Mutating a minibinder against carboxymuconolactone decarboxylase

Our target is carboxymuconolactone decarboxylase from Leuconostoc citreum.

Target sequence: MNSYENGKQIREQMVGKEKSQEISDSLSDIAPIIDEKVLLLFDENQKRSIISMKQREMLTLTTLATQGDTSYQLDFHIQASLNAGLTKEEIVEVFVHSLPYIGFPKTLNAIAVARKVFATR

Starting binder: SFEDVFRSQRDQARDLAEEIEEVDPFDPELMAFKKQAEAGAELLEYLAERARKGIDPAEAQGARARGEAFLEMIRRAIEEGRRQ

Structure prediction before any mutation:
């Protein structure tokens, strides 16, 4: 299996086949290279394997919350976190733990995205 | 105790949310601050519960400082709204 095909399989494990295909379809007409690069990145991250998928998702959630204006990416990665086996409580704790470092507005925005994702599960 | 601190901040956030309604319930920017104050009060209650069960003091102190900054942000929004 080449790196692109493996990356696609990883994204399907992260958010499901339907959501993964929707992401590819949303980029196919305007920026297919972005979809390709993202899938190759997922493949590369799995190959390093120094930290687990759960640990990678916790780091990603923290980074996205800190950056702000990342609600689409937070939605994706909260779903991926649940599918990797993080509990709702653990996901909320990632954001709450970040609070002393990033402040209330960014923390509340991240929690709001989590509430929306949790309501669909 | 940090539990008492966070519950006090929660109560202040709730009071400020009610005060925003008194200033101008039809100002969309103020209503956005009201929603933040209400969501912040929920987070402060969650922090109080964590403190009751045991919390790292350095983490609690950082969260307390952020809570005070948050309350100050809301108070400034109210002051600005009243100047109109």
């Amino acid at each position: 299996m080449n790196s692109y095909e493996n990356g696609k399989q990883i994204r399907e494990q992260m958010v499901g086949k339907e959501k993964s295909q929707e992401i590819s379809d949303s980029l196919s007409d305007i920026a297919p290279i972005i979809d390709e690069k993202v899938l190759l990145l997922f493949d590369e991250n799995q190959k390093r394997s120094i930290i687990s998928m759960k640990q990678r998702e916790m780091l990603t959630l923290t980074t996205l919350a800190t950056q702000g204006d990342t609600s689409y990416q937070l939605d994706f990665h909260i779903q991926a976190s649940l599918n990797a086996g993080l509990t709702k409580e653990e996901i909320v704790e990632v954001f709450v733990h970040s609070l002393p470092y990033i402040g209330f507005p960014k923390t509340l925005n991240a929690i709001a995205v989590a509430r929306k994702v949790f309501a669909t599960r | 105790s940090f539990e008492d601190v966070f519950r006090s901040q929660r109560d202040q956030a709730r009071d400020l949310a009610e005060e925003i309604e008194e200033v101008d319930p039809f100002d969309p920017e103020l209503m956005a601050f009201k929603k933040q104050a209400e969501a912040g009060a929920e987070l402060l209650e969650y922090l109080a519960e964590r403190a009751r069960k045991g919390i790292d003091p350095a983490e609690a102190q950082g969260a307390r400082a952020r809570g005070e900054a948050f309350l100050e942000m809301i108070r400034r929004a109210i002051e600005e709204g009243r100047r109109q």

Every structure and effect here comes from comparing computer predictions, and none is measured.

We begin with R50Y+R66M, which for this binder is predicted to hinder binding severely. In the starting design, the binder's Arg50 forms a salt bridge with the target's Glu93 and rests against Val96. Arg66 lies across the target's Leu99, Pro100, Gly103 and Phe104, hydrogen bonding to the backbone of Pro100 and Tyr101. The replacements lack arginine's charge, and methionine has no side-chain hydrogen bond donor. The variant cannot be placed reliably on the target, so we cannot say which loss matters more.

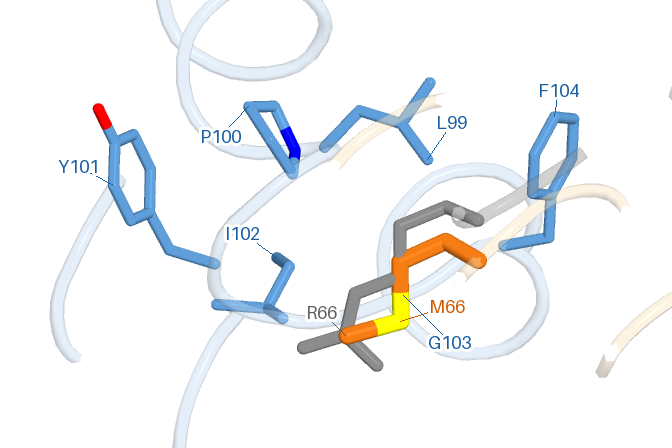
R66M beside target residues Leu99 to Phe104, with the old side chain gray, the new one orange and the target's residues blue. Dashes in these pictures mark polar contacts in a single prediction; only those that persist from model to model count as bonds in the text.

The R66Q variant is predicted to bind the target better. Glutamine touches the same four target residues and keeps the hydrogen bond to Pro100, giving up the one to Tyr101. A shorter, neutral donor seems to suit this largely nonpolar patch. This becomes the running best.

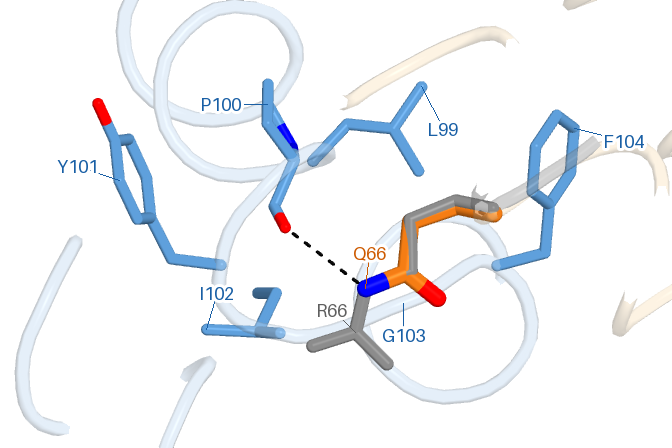
R66Q beside target residues Leu99 to Phe104.

If the binder undergoes Q36I+L47Q, its complex is expected to form far less readily. The binder's Gln36 only grazes the target's Pro105, Leu108 and Asn109, while Leu47 sits against Leu99. No dependable arrangement emerges for the variant. A polar amide facing leucine may be costly, but either mutation could be responsible.

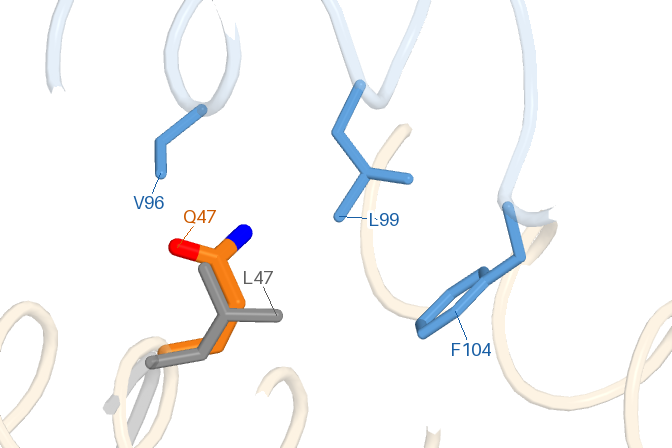
L47Q with the target's Val96, Leu99 and Phe104.

For binding to the target, Y46H+L47F is predicted to be neutral. Histidine takes over tyrosine's contact with the target's Val96, and phenylalanine reaches Val96 as well as Leu99. Elsewhere, the binder's Gln36 gains a hydrogen bond to Asn109, and Leu43 meets Leu99. Added contacts need not mean improvement, and the running best stands.

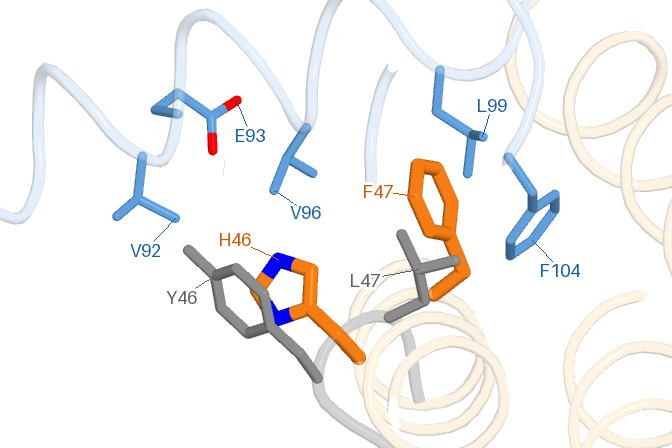
L47F and Y46H with target residues including Val96 and Leu99.

In the model, L44V+M73T hinders binding. Valine preserves the contact of the binder's Leu44 with the target's Phe104, but threonine falls short of Pro105, which Met73 touches. The binder's Leu47 also leaves Leu99. Shortening two nonpolar side chains together plausibly loosens the fit, and we keep neither.

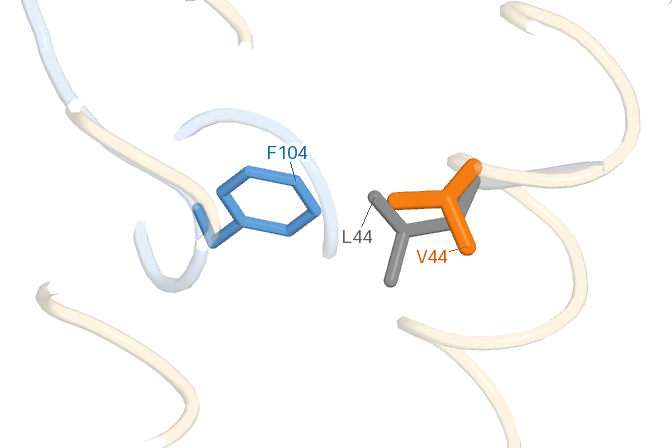
L44V with the target's Phe104.

The E42K variant is expected to bind about as well. The binder's Glu42 pairs with the target's Arg115, whereas lysine finds no lasting partner. That salt bridge apparently contributes little, as is common where water competes for the charges. The running best is unchanged.

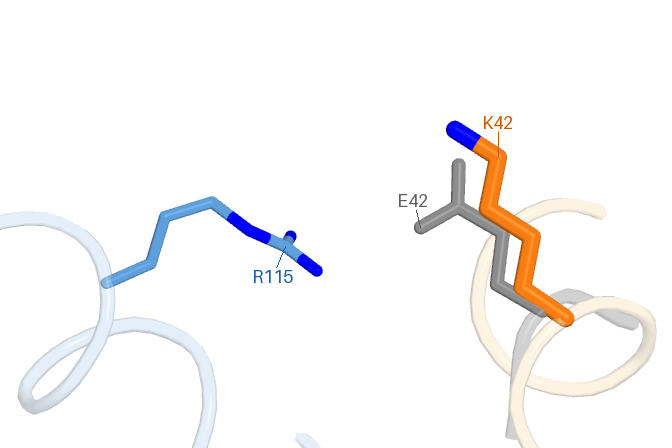
E42K with the target's Arg115.

With R50M+A63V, the complex is predicted to form more readily. Methionine gives up the salt bridge to the target's Glu93 and makes no stable contact. Valine, however, settles against Leu99 and Pro100, which alanine merely brushes. The binder's Leu43 gains Ile111 and Glu59 gains Pro100, while Tyr46 leaves Val96, and Leu47 and Gln66 leave Leu99. Filling a nonpolar gap at 63 is a likely explanation, though valine is not tested alone. Both mutations enter the running best.

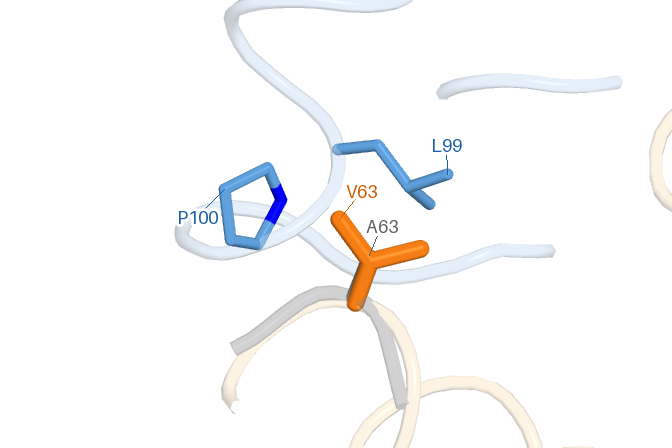
A63V with the target's Leu99 and Pro100.

Next comes M50R+E59W, which the prediction finds beneficial. Arginine returns and restores the bridge to the target's Glu93. Where the binder's Glu59 touches just Pro100, tryptophan covers Val96, His97 and Pro100 and hydrogen bonds to the His97 backbone. Its broad ring and NH donor look well matched to that surface, and it removes a negative charge that sits near Glu93 in the starting design. The binder's Tyr46 also regains Val96, and Phe70 reaches Pro105. We carry both mutations forward.

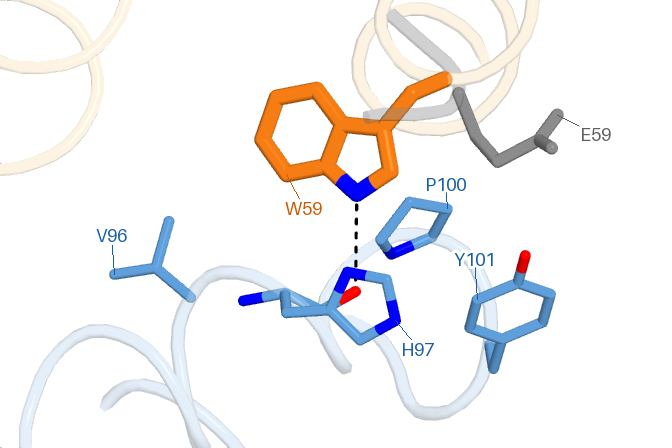
E59W with the target's Val96, His97, Pro100 and Tyr101.

For this binder, L47N+F70T is computed to hinder binding greatly. Position 47 has only glancing contact before and after. The binder's Phe70, though, spans the target's Phe104, Pro105 and Leu108, and threonine retains only Phe104. Leu43 picks up Leu99, but Met73 loses Pro105, and Gln36 loses the hydrogen bond to Asn109 that it has by now acquired. Uncovering this hydrophobic patch probably hurts, although asparagine may share the blame. We set the variant aside.

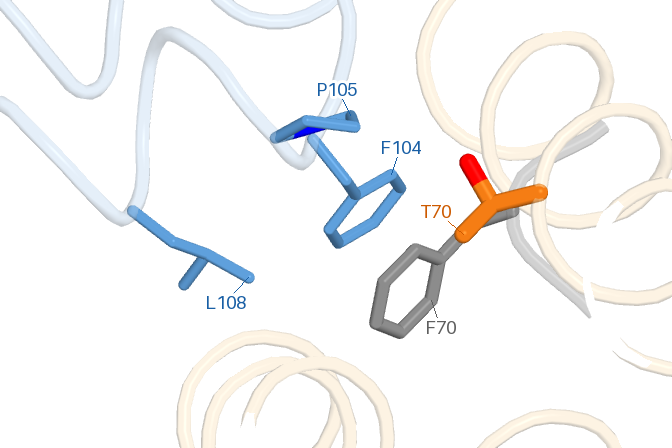
F70T with the target's Phe104, Pro105 and Leu108.

The R64Q+A69E variant is predicted to bind about as well as the running best. Neither binder position holds a contact with the target, before or after, which may be why the added negative charge goes unnoticed. Neither mutation is kept.

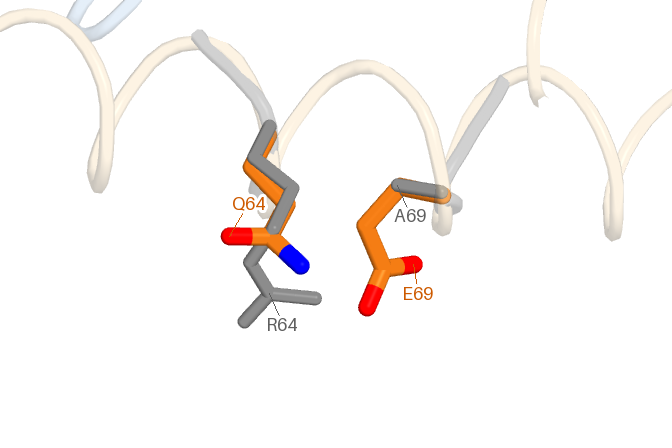
R64Q and A69E, with no target residue near enough to draw.

If the binder undergoes A39I+Q66L, we expect the complex to form much less readily. Isoleucine extends position 39 from the target's Leu108 to Ile111 and Ala112. Leucine at 66 keeps touching Pro100 and Phe104 but loses Gly103 and the backbone hydrogen bond. The binder's Gln36 gains contacts with Pro105 and Leu108, Val63 trades Pro100 for Phe104, and Trp59 comes off His97. Extra bulk at 39 may shift the binder, or the missing donor at 66 may matter, as it might with methionine earlier. The running best stays.

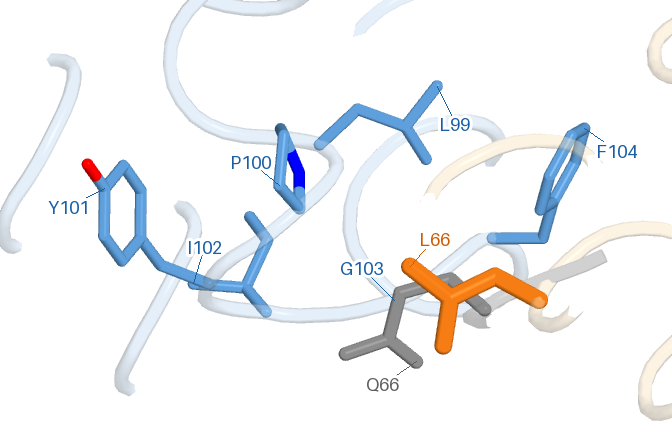
Q66L beside target residues Leu99 to Phe104.

For binding, R14E+W59E is modelled as detrimental, and we pass over it. The binder's position 14 stays clear of the target with either residue. Glutamate at 59 only skims Pro100, surrendering tryptophan's contacts with Val96 and His97, although Gln66 regains Leu99. Since Arg50 is still present, this suggests that tryptophan itself contributes to the earlier gain.

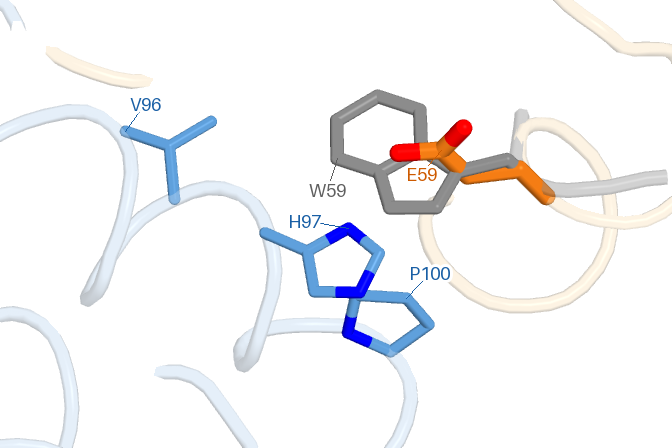
W59E with the target's Val96, His97 and Pro100.

I20F+I74L comes out binding-neutral in the prediction. Both are swaps between hydrophobic residues at binder positions that make no sustained target contact. The hydrogen bond from the binder's Gln36 to the target's Asn109 disappears at no evident cost. We stay with the running best.

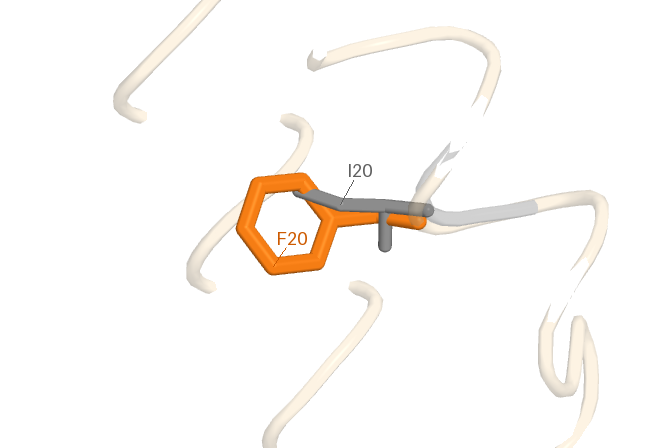
I20F, with no target residue near enough to draw.

The A69E variant, now on its own, is expected to bind about as well. Neither alanine nor glutamate engages the target from this binder position, in agreement with the earlier pair, and the mutation is left out.

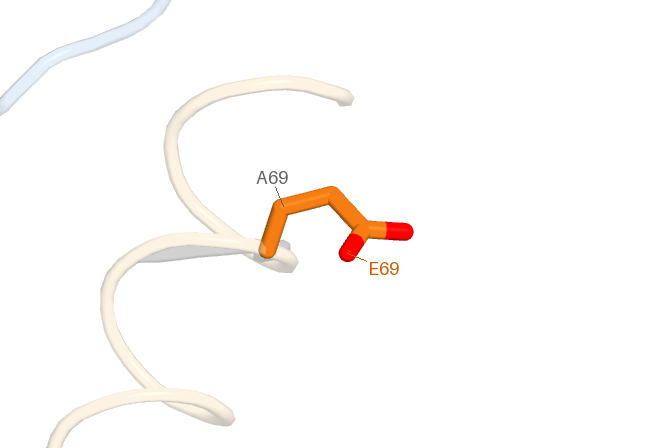
A69E, with no target residue near enough to draw.

With L43F+F70A, the modelled complex forms far less readily. The binder's Leu43 nestles against the target's Phe104, Leu108 and Ile111, and phenylalanine adds Val96 and Thr107. Alanine at 70, however, keeps only a faint touch on Phe104. Around them, Leu47 and Val63 meet Phe104, Trp59 moves its hydrogen bond from His97 to Val96, Ala39 loses Leu108, and Gln36 loses Asn109. Shrinking Phe70 again accompanies a large drop, though crowding at 43 could contribute. We keep neither mutation.

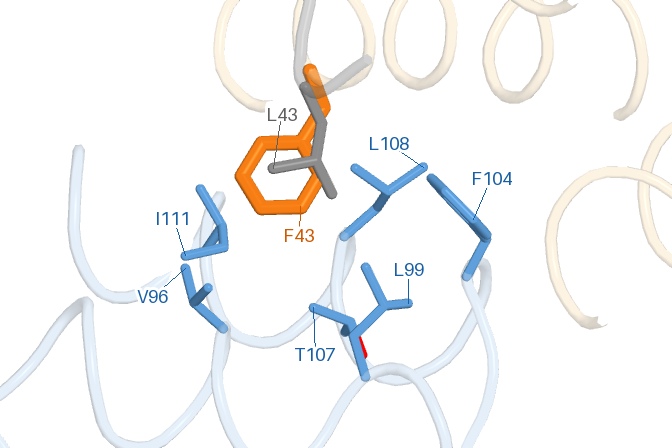
L43F with target residues including Phe104, Leu108 and Ile111.

For binding to the target, D27S+M73E is predicted to be neutral, leaving the running best in place. Position 27 lies in a binder loop that makes no lasting contact there. Glutamate at 73 keeps only marginal contact with the target's Pro105. So methionine seems dispensable here, which cautions us against blaming the earlier L44V+M73T result simply on that lost contact.

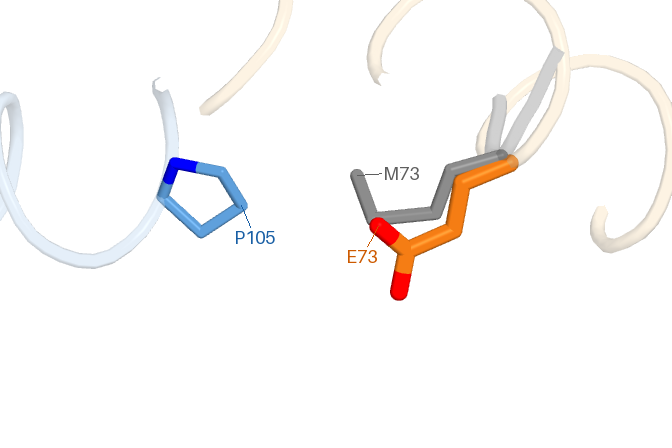
M73E with the target's Pro105.

For this binder, L43W+G62F is predicted to hinder binding sharply. Tryptophan keeps leucine's three partners, adds the target's Val96 and Leu99, and hydrogen bonds to Thr107. Phenylalanine presses on Pro100, which glycine scarcely reaches. The binder's Leu47 gains Leu99 and Phe104, but Trp59 loses its hold on His97, and Gln36 its bond to Asn109. The new contacts alone do not explain the result; perhaps the two large rings force a poorer fit. The variant is dropped.

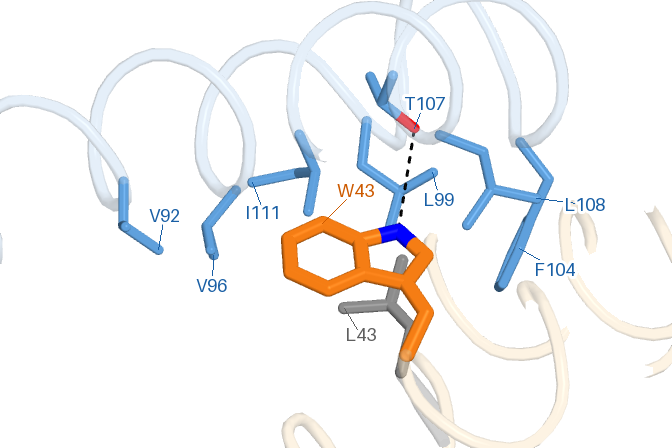
L43W with target residues including Val96, Leu99, Phe104 and Thr107.

The best design overall is therefore E59W+A63V+R66Q, with position 50 back at arginine. It has a confidently modelled interface and is predicted to bind far better than the starting design.

Final binder: SFEDVFRSQRDQARDLAEEIEEVDPFDPELMAFKKQAEAGAELLEYLAERARKGIDPAWAQGVRAQGEAFLEMIRRAIEEGRRQ

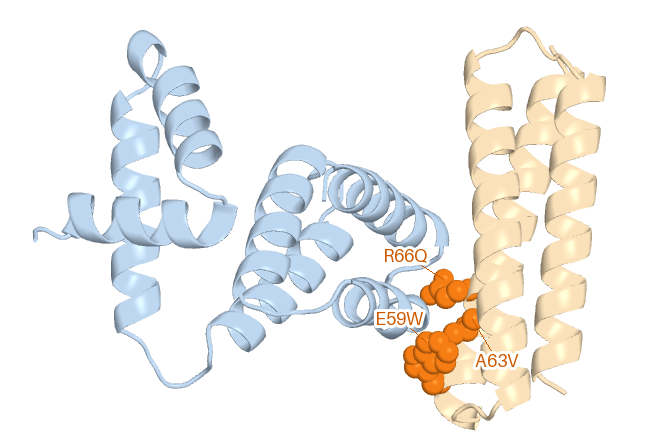
The final complex, with the target pale blue, the binder pale orange and the side chains that differ from the start as orange spheres.

So what does this target want? The predictions favor close nonpolar cover from Val96 to Ile111, with hydrogen bond donors aimed at the target's backbone. On the binder's third helix, that means tryptophan at 59 over Val96, His97 and Pro100, a compact valine at 63 against Leu99 and Pro100, glutamine at 66 bonding to Pro100, and an aromatic ring at 70 across Phe104, Pro105 and Leu108. On the second helix, they favor keeping alanine at 39 and leucine at 43 and 44, with a hydrophobic residue at 47. Arg50 pairs with the target's Glu93, but an improvement occurs without it, and the contacts of the binder's Glu42 and Met73 appear optional.

The predictions disfavor variants that shrink Phe70, put a polar amide at 47, remove the donor at 66, return glutamate to 59, or add bulk at 39, 43 or 62. Those mutations all come in pairs, so each warning is an inference. Throughout, a well-fitted side chain seems to count for more than simply touching more of the target.